Interviewer: The target is a hemerythrin-like metal-binding protein from an unclassified Magnetospirillum.

Target sequence: MPFGGQAMVEIVWQKWFELGNFRIDSEHRVFLDLVMGLNRDFKAGLTPEKQARSLREILKYAEFHFLSEENMMIDIGYPDRQIHTEEHRKLLATLEASIRRLNAGEDILDEFLTFLYEWFCEHTVGVDYRLAQFIAARPG

Starting nanobody, numbered sequentially along the chain: QVQLQESGGGLVQAGGSLRLSCAASGSIAGVLFVTWYRQAPGKQREWVATMLKEEYKKYASSVEGRFTLSRDNAKNTVYLQMNSLKPEDTAVYYCNLFRNSSFYWGQGTQVTVSS

The two are predicted to dock like this:
């Protein structure tokens, strides 16, 4: 079997992504499933039409997921809400900019998927984990 | 192309300690995460511990408090310190790195814990 060879990102759900909060973990699973699907389609030969539909779905799901977390943070008076929300805003801006470049035909999809997976890993074990811990420590 | 070599396994009595090493053939600067897995005979491979960017360490509940991850970037080596070993820890241990958008696996090192 040949080693390495392709410069495409491997996107795989990891056990340690589980934060112990059912809603957050479920929404994270859906988000990553969408990203994994796009990565798989890219490897198999992605049409521009399918690419555009997949990118829009990822953007819309990210918007929903971030709103969901931000609503939770408001409801519980989460002290780090502003810092956490800023990470969400930055990602959404990056997603929108990257999607415009991809729709214009720029060849950045591998770079985009790599970025998105690395962002997901860092965001999950960083700010999302702290949110999950704060929720778990609350009475009732 | 990164090659990984685990070492430090062996036979140890229950309650004893071992330190596993995972040496990389190139720089481990920029590695996003390092993970240890283990596989006992006849069982599925199971996650043991992960270090993300040296900031976050997470352990399986079965090893938490007994195992500790560390790394030495100057030596391009990742360590798993295993204390208070139990016969249930007997397995082949594999290290796994994610770098440059790819996973790299070592060949494994055998740990055997006798009663």
């Amino acid at each position: 079997m040949p080693f390495g060879g392709q410069a495409m990102v491997e996107i795989v759900w990891q056990k340690w992504f589980e934060l112990g909060n059912f809603r957050i973990d479920s929404e994270h699973r859906v988000f990553l499933d969408l990203v994994m699907g796009l990565n798989r389609d890219f490897k198999a030969g992605l049409t521009p039409e399918k690419q555009a539909r997949s990118l829009r779905e990822i953007l819309k799901y990210a918007e929903f997921h971030f709103l969901s977390e931000e609503n939770m943070m408001i409801d519980i008076g989460y002290p780090d809400r502003q810092i956490h929300t800023e990470e969400h805003r930055k990602l959404l801006a990056t997603l929108e900019a990257s999607i415009r470049r991809l729709n214009a035909g720029e060849d950045i999809l591998d770079e985009f998927l790599t970025f998105l997976y690395e962002w997901f890993c860092e965001h999950t074990v960083g700010v999302d984990y702290r949110l999950a811990q704060f929720i778990a420590a609350r009475p009732g | 192309q990164v090659q990984l070599q685990e070492s430090g396994g062996g036979l140890v009595q229950a309650g004893g300690s071992l330190r596993l090493s995972c040496a990389a053939s190139g720089s481990i600067a920029g590695v996003l995460f390092v993970t240890w897995y283990r596989q006992a005979p006849g069982k599925q491979r199971e996650w043991v511990a992960t270090m993300l960017k040296e900031e976050y360490k997470k352990y399986a509940s079965s090893v938490e408090g007994r195992f500790t991850l560390s790394r030495d970037n100057a030596k391009n080596t990742v360590y798993l310190q295993m204390n208070s070993l139990k016969p249930e820890d007997t397995a082949v241990y594999y290290c796994n790195l994610f770098r440059n958008s790819s996973f790299y696996w070592g060949q494994g090192t055998q740990v055997t814990v006798s009663s």

Designer: All structures and binding effects here are computed estimates, untested by experiment.

Interviewer: What does K53R do in the nanobody's CDR2?

Designer: Predicted affinity is essentially unchanged, so the starting design remains the current lead. Lysine lies against target E122 and forms a salt bridge with it. Arginine keeps the bridge with less packing, suggesting that either positive side chain can serve.

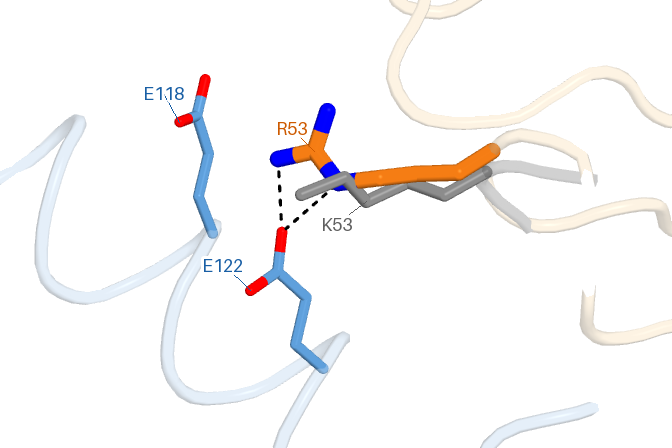
K53R near target E118 and E122, with the old side chain gray, the new one orange and target residues blue. Only one of the repeated predictions is pictured each time, with dashes for its possible hydrogen bonds; the text goes by what most predictions agree on, which may be fewer bonds.

Interviewer: And the same replacement further along CDR2, K58R?

Designer: It is predicted to stabilize the complex and becomes the current lead. Lysine touches target W16 and hydrogen-bonds to the backbone of target W16 and E18. Arginine keeps the W16 bond and rests against target Y129, whose ring may suit its flat guanidinium group.

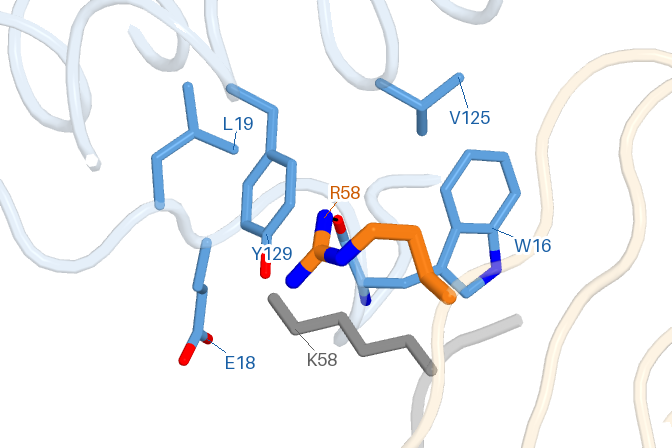
K58R with target W16, E18, V125 and Y129.

Interviewer: What about S102R in CDR3?

Designer: The prediction is about level, and the current lead stays. Both side chains only graze target E10, so the added positive charge finds no steady salt bridge.

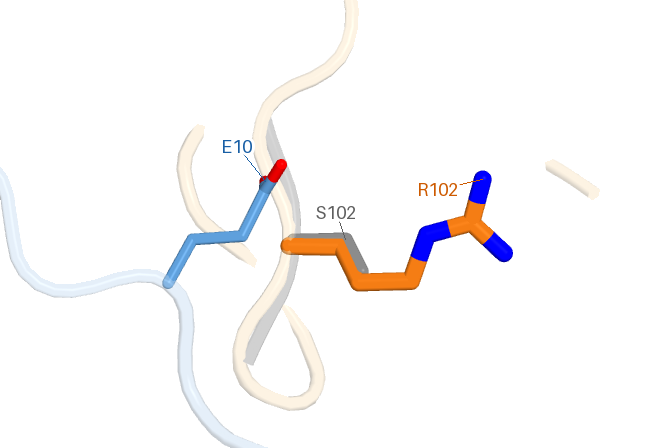
S102R beside target E10.

Interviewer: Suppose CDR3 takes N100G, S102R and F103Q together.

Designer: That design comes out ahead in the prediction, and all three replacements carry forward. Position 100 makes no lasting contact either way, and R102 only brushes the target. Q103 gives up phenylalanine's packing against target E10, V12 and Q14, along with a backbone hydrogen bond to E10. These contacts don't explain the gain, and no single replacement can be credited.

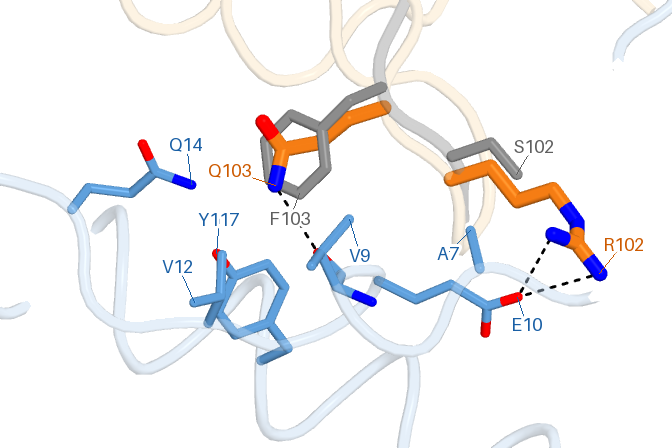
F103Q and S102R with target A7, E10, V12 and Q14.

Interviewer: How about F33W, T50I and Q103Y, one in each CDR?

Designer: The modelled interaction gets weaker, so none is kept. W33 trades target Q14 for Y117 and C121, and Y103 adds hydrogen bonds to target E10 and Y117. Isoleucine, however, lacks the hydroxyl that bonds T50 to target W16. That loss may outweigh the additions, though it isn't isolated here.

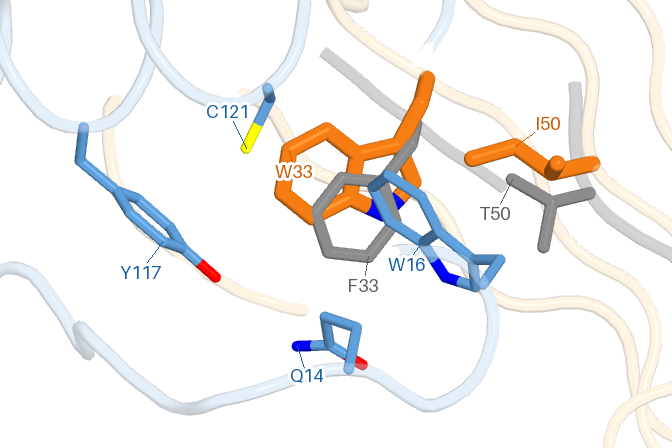
F33W and T50I among target Q14, W16, Y117 and C121.

Interviewer: What happens with R102Y in CDR3?

Designer: Predicted affinity decreases sharply, and R102 stays. Where arginine skims the surface, tyrosine settles against target Q6 and M8, and the nanobody framework picks up target F3. Meanwhile, binder L32 loses target C121, and binder S101 loses its hydrogen bond to target T114. Engaging the target's N-terminal stretch may compromise the main site.

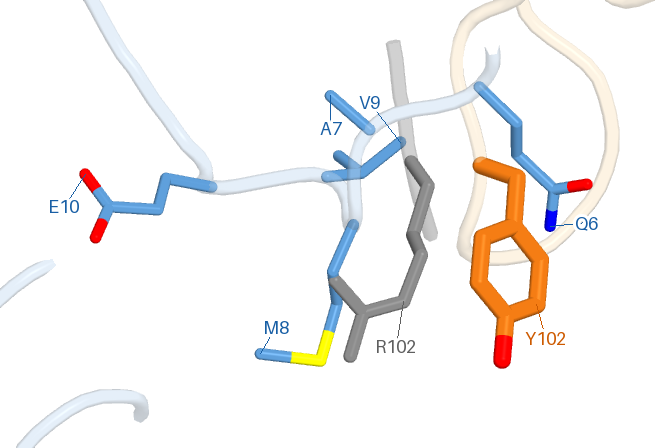
R102Y alongside target Q6, A7, M8 and E10.

Interviewer: And F33P in CDR1?

Designer: It is strongly disfavored by the calculation and is dropped. Phenylalanine touches target Q14 and W16, while proline reaches only W16. The nanobody shifts, losing packing against target E118 and E122. Both the missing ring and proline's constrained backbone could contribute.

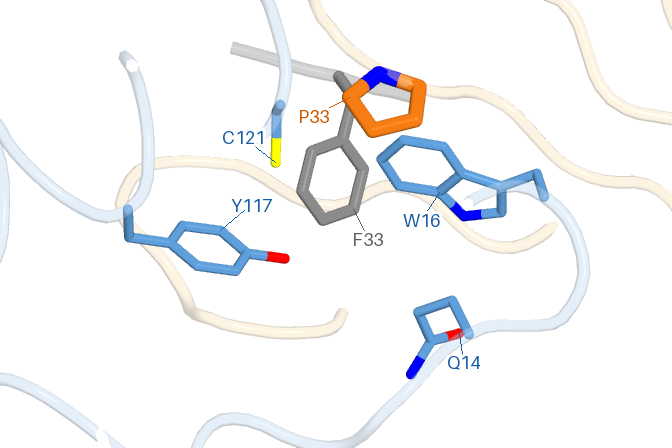
F33P with target Q14, W16, Y117 and C121.

Interviewer: What does F98Y do in CDR3?

Designer: Predicted affinity increases, making this design the current lead. The ring still lies against target Y117, but now also contacts target E10 and hydrogen-bonds to its backbone. The added hydroxyl plausibly supplies a polar anchor without sacrificing the aromatic contact.

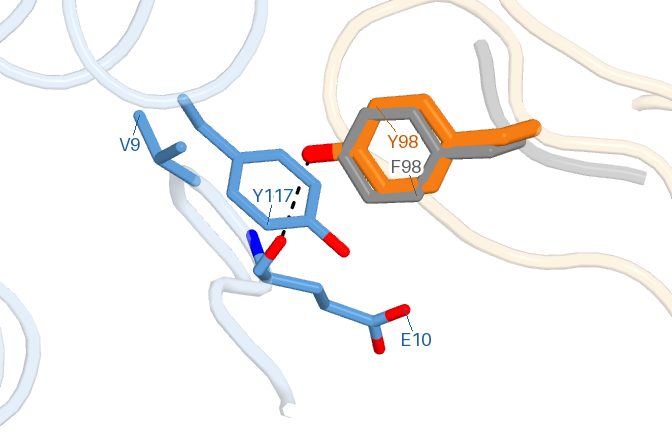
F98Y near target V9, E10 and Y117.

Interviewer: How does S101N fare in the same loop?

Designer: It comes out behind in the prediction, so serine stays. S101 touches target V9, pairs backbone to backbone with target E10 and hydrogen-bonds to target T114. Asparagine instead pairs with the V9 backbone, and binder Y98 loses its E10 bond. The longer side chain seems to nudge the loop out of register.

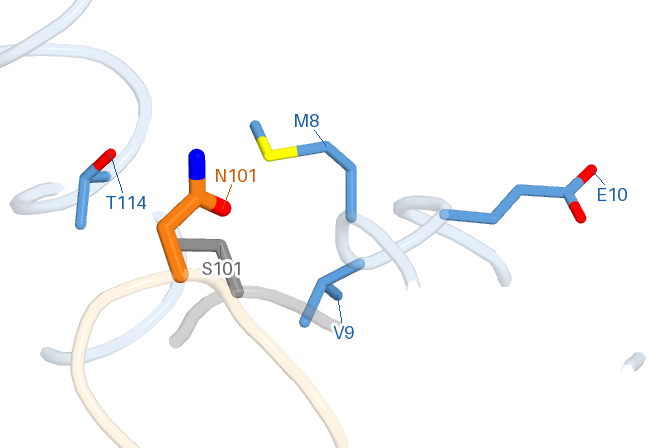
S101N with target V9, E10 and T114.

Interviewer: What about Y56F in CDR2?

Designer: It is predicted to destabilize the complex and isn't kept. Both rings cover target V125 and G126, so local contacts don't explain the hydroxyl's value. Further away, binder F33 loses target Q14, and binder Y98 switches from target E10 to E118, so the effect may be indirect.

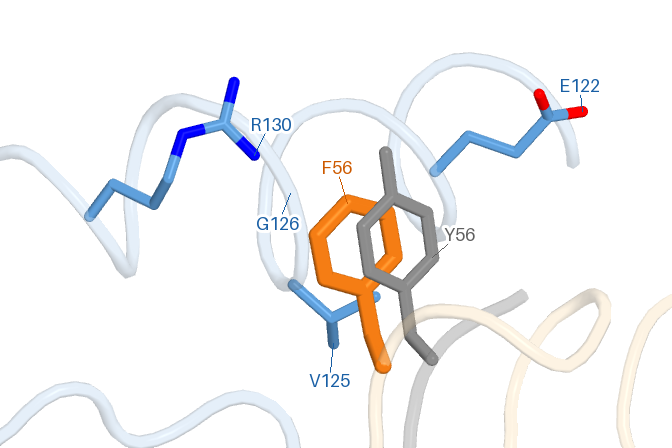
Y56F beside target V125 and G126.

Interviewer: And L52Y in CDR2 combined with R102Y in CDR3?

Designer: The modelled interaction gets much weaker, and the current lead stands. L52 sits against target C121, E122 and V125 on a helix, and the bulkier tyrosine loses C121. Y102 again engages the target's N-terminal stretch, the nanobody moves, and its framework Y37 loses a hydrogen bond to target Q14. Since R102Y alone was already costly, L52Y's share is unclear.

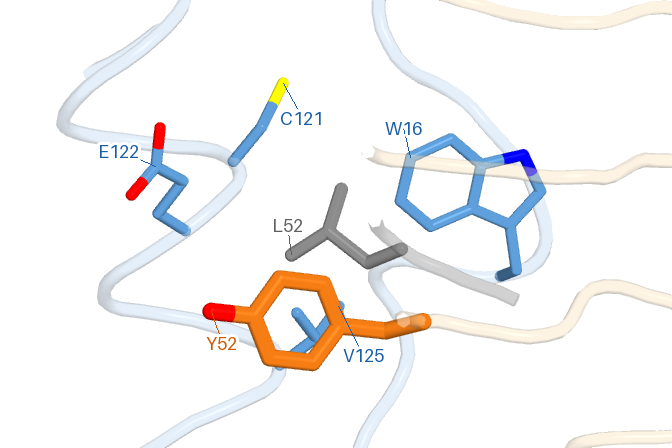
L52Y among target W16, C121, E122 and V125.

Interviewer: What comes of Y56S in CDR2 with Y98R and R102E in CDR3?

Designer: This design falls far behind in the prediction and is set aside. S56 keeps target V125 but loses G126. R98 gives up the packing against target Y117 and the bond to target E10, while E102 has no stable partner. Binder S101 also loses its backbone pairing. Removing both rings probably hurts, but the effects can't be separated.

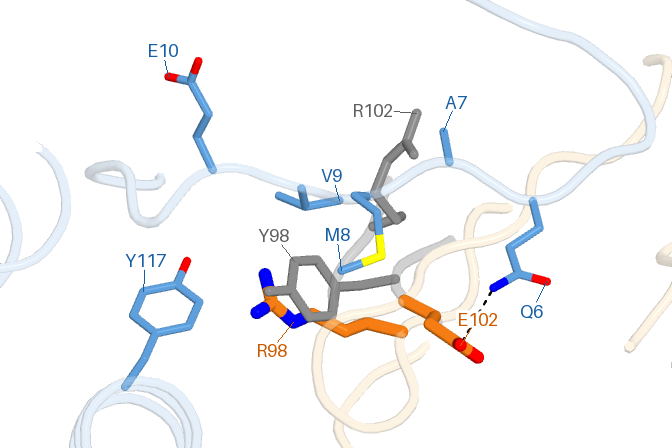
Y98R and R102E with target A7, M8, E10 and Y117.

Interviewer: What does Y56V do by itself?

Designer: Predicted affinity decreases, so tyrosine stays. Valine touches target V125 without reaching G126, the nanobody repositions, and binder T50 loses its hydrogen bond to target W16. A short hydrophobic side chain apparently can't stand in for tyrosine on this helical surface.

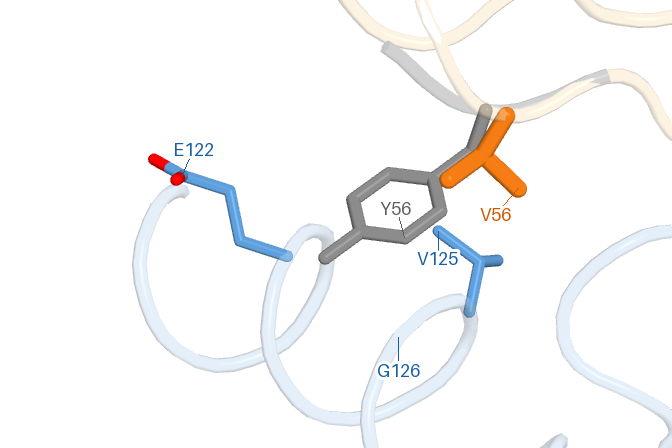
Y56V near target E122, V125 and G126.

Interviewer: And S101Y in CDR3?

Designer: The calculation disfavors it, leaving the current lead in place. Tyrosine preserves the contact with target V9 and the backbone pairing with target E10, but leans against target T114 instead of hydrogen-bonding to it. Together with S101N, this suggests the site suits a small side chain.

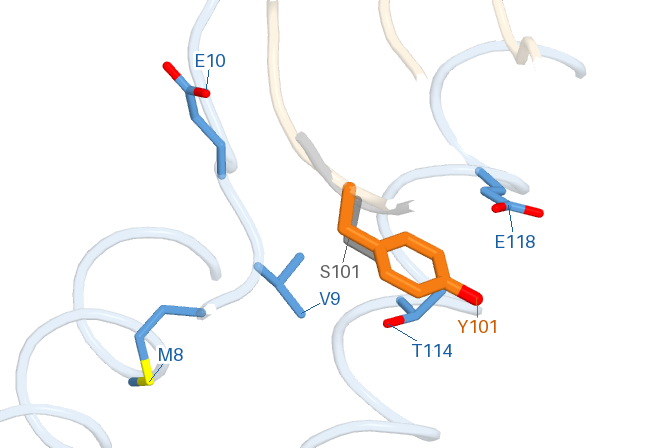
S101Y with target V9, E10 and T114.

Interviewer: How about L32V in CDR1?

Designer: It is predicted to destabilize the complex greatly, and leucine is retained. Leucine spans target E118 and C121, whereas the shorter valine reaches only E118. Binder F33 also loses target Q14, and binder Y98 loses target E10. Branching nearer the backbone may disturb how the neighboring loops sit.

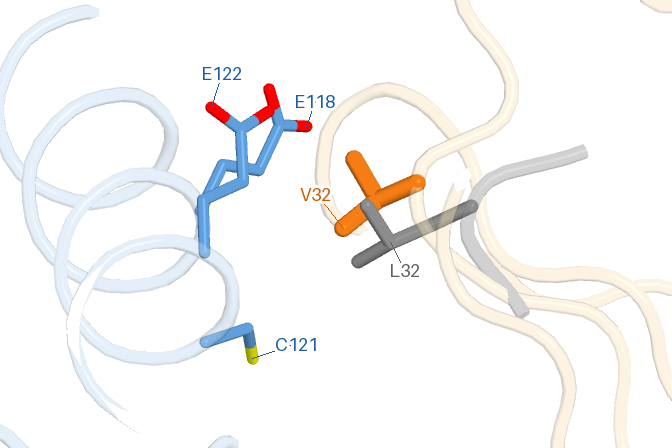
L32V beside target E118, C121 and E122.

Interviewer: What happens with T35I, Y56W and Y98F, across the three CDRs?

Designer: Predicted affinity decreases steeply, so none carries forward. Position 35 only grazes target W16 either way. W56 loses target G126, and F98 leaves target E10 and Y117 for V9. The nanobody shifts, with CDR3 pairing to the backbone of target A7 and V9. Undoing F98Y probably contributes, though the others may too.

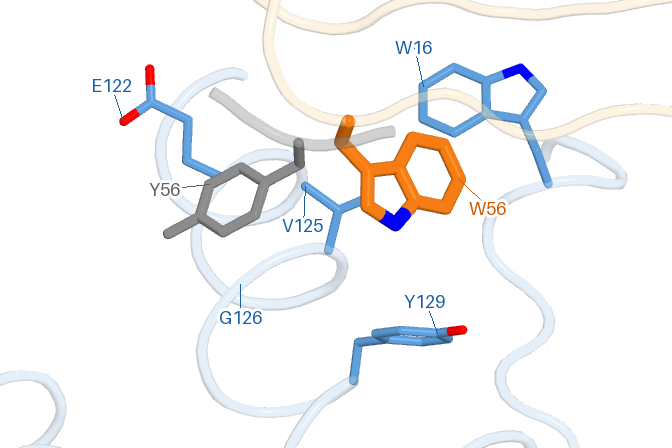
Y56W with target V125, G126 and Y129.

Interviewer: What about E55K in CDR2 with R99L in CDR3?

Designer: The modelled interaction gets stronger, and this design becomes the current lead. Neither position holds a steady target contact before or after. Binder R58 moves its hydrogen bond from the backbone of target W16 to that of V125, and binder L32 loses target C121. Reversing the charge at 55 might suit the acidic target helix, but the contacts don't establish a cause or single out either replacement.

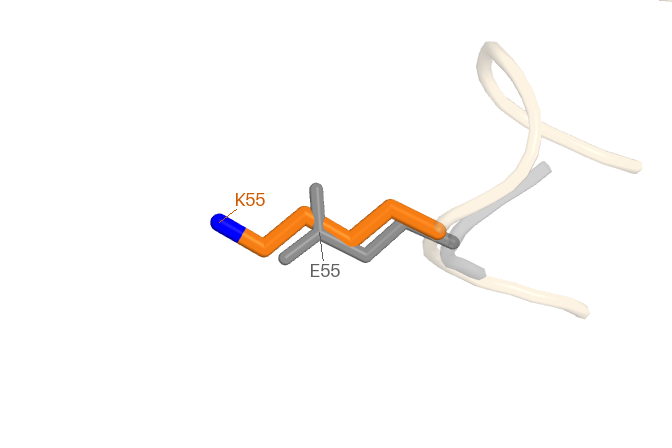
E55K, with no target residue close enough to be drawn.

Interviewer: And L32I in CDR1 together with Y56V in CDR2?

Designer: The pair is heavily disfavored by the calculation and is dropped. I32 still touches target E118, while V56 again loses target G126. Binder K53 loses a salt bridge to target E118, and binder R58 swings from target V125 back to W16 and E18. Y56V alone cost less in an earlier design, hinting that isoleucine, branched like valine, adds a penalty at 32.

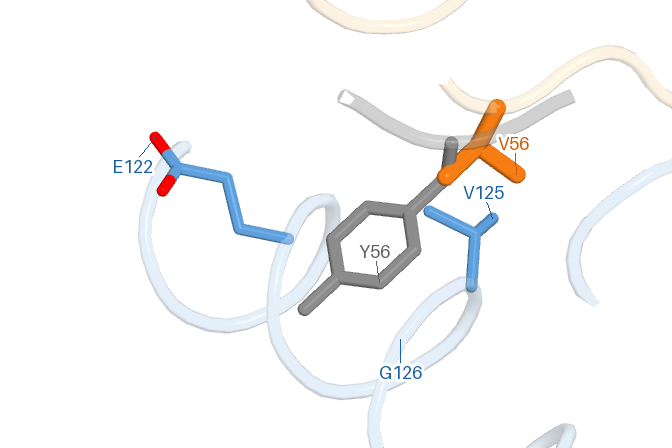
Y56V with target E122, V125 and G126.

Interviewer: Which design is best overall?

Designer: The one carrying E55K, K58R, F98Y, R99L, N100G, S102R and F103Q. It comes out far ahead of the start in the prediction, and its interface is modelled with confidence.

Its sequence is: QVQLQESGGGLVQAGGSLRLSCAASGSIAGVLFVTWYRQAPGKQREWVATMLKEKYKRYASSVEGRFTLSRDNAKNTVYLQMNSLKPEDTAVYYCNLYLGSRQYWGQGTQVTVSS

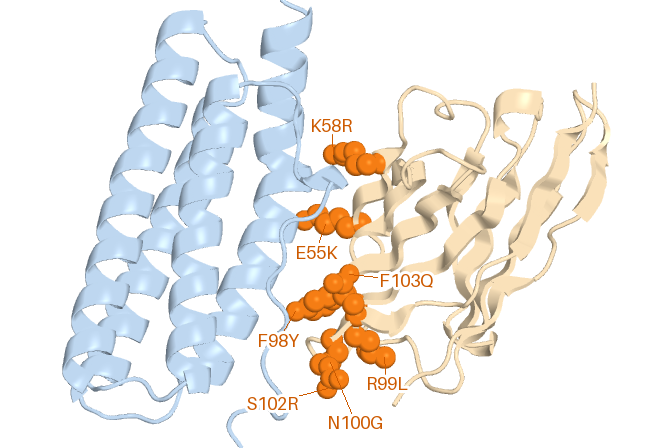
The whole final complex, with the target pale blue, the binder pale orange and side chains that differ from the start as orange spheres.

Interviewer: So what does this target want from a binder?

Designer: The predictions favor a binder that covers neighboring patches with different chemistry. Around target W16, that means aromatic side chains at binder F33 and W47, with hydrogen bonds from T35 and T50. Along the target's helical stretch from E118 to Y129, it means binder leucines at 32 and 52, a positive charge at 53 facing the glutamates, tyrosine at 56 and arginine at 58. At the target loop around V9 and E10, it means a small serine at binder 101 for backbone pairing, and a tyrosine at 98 that bonds to the loop while touching target Y117.

The predictions disfavor valine at binder 32, proline at 33, phenylalanine or valine at 56, larger side chains at 101 and tyrosine at 102. Extra contacts with the target's N-terminal stretch bring no predicted benefit when they displace those at the main site.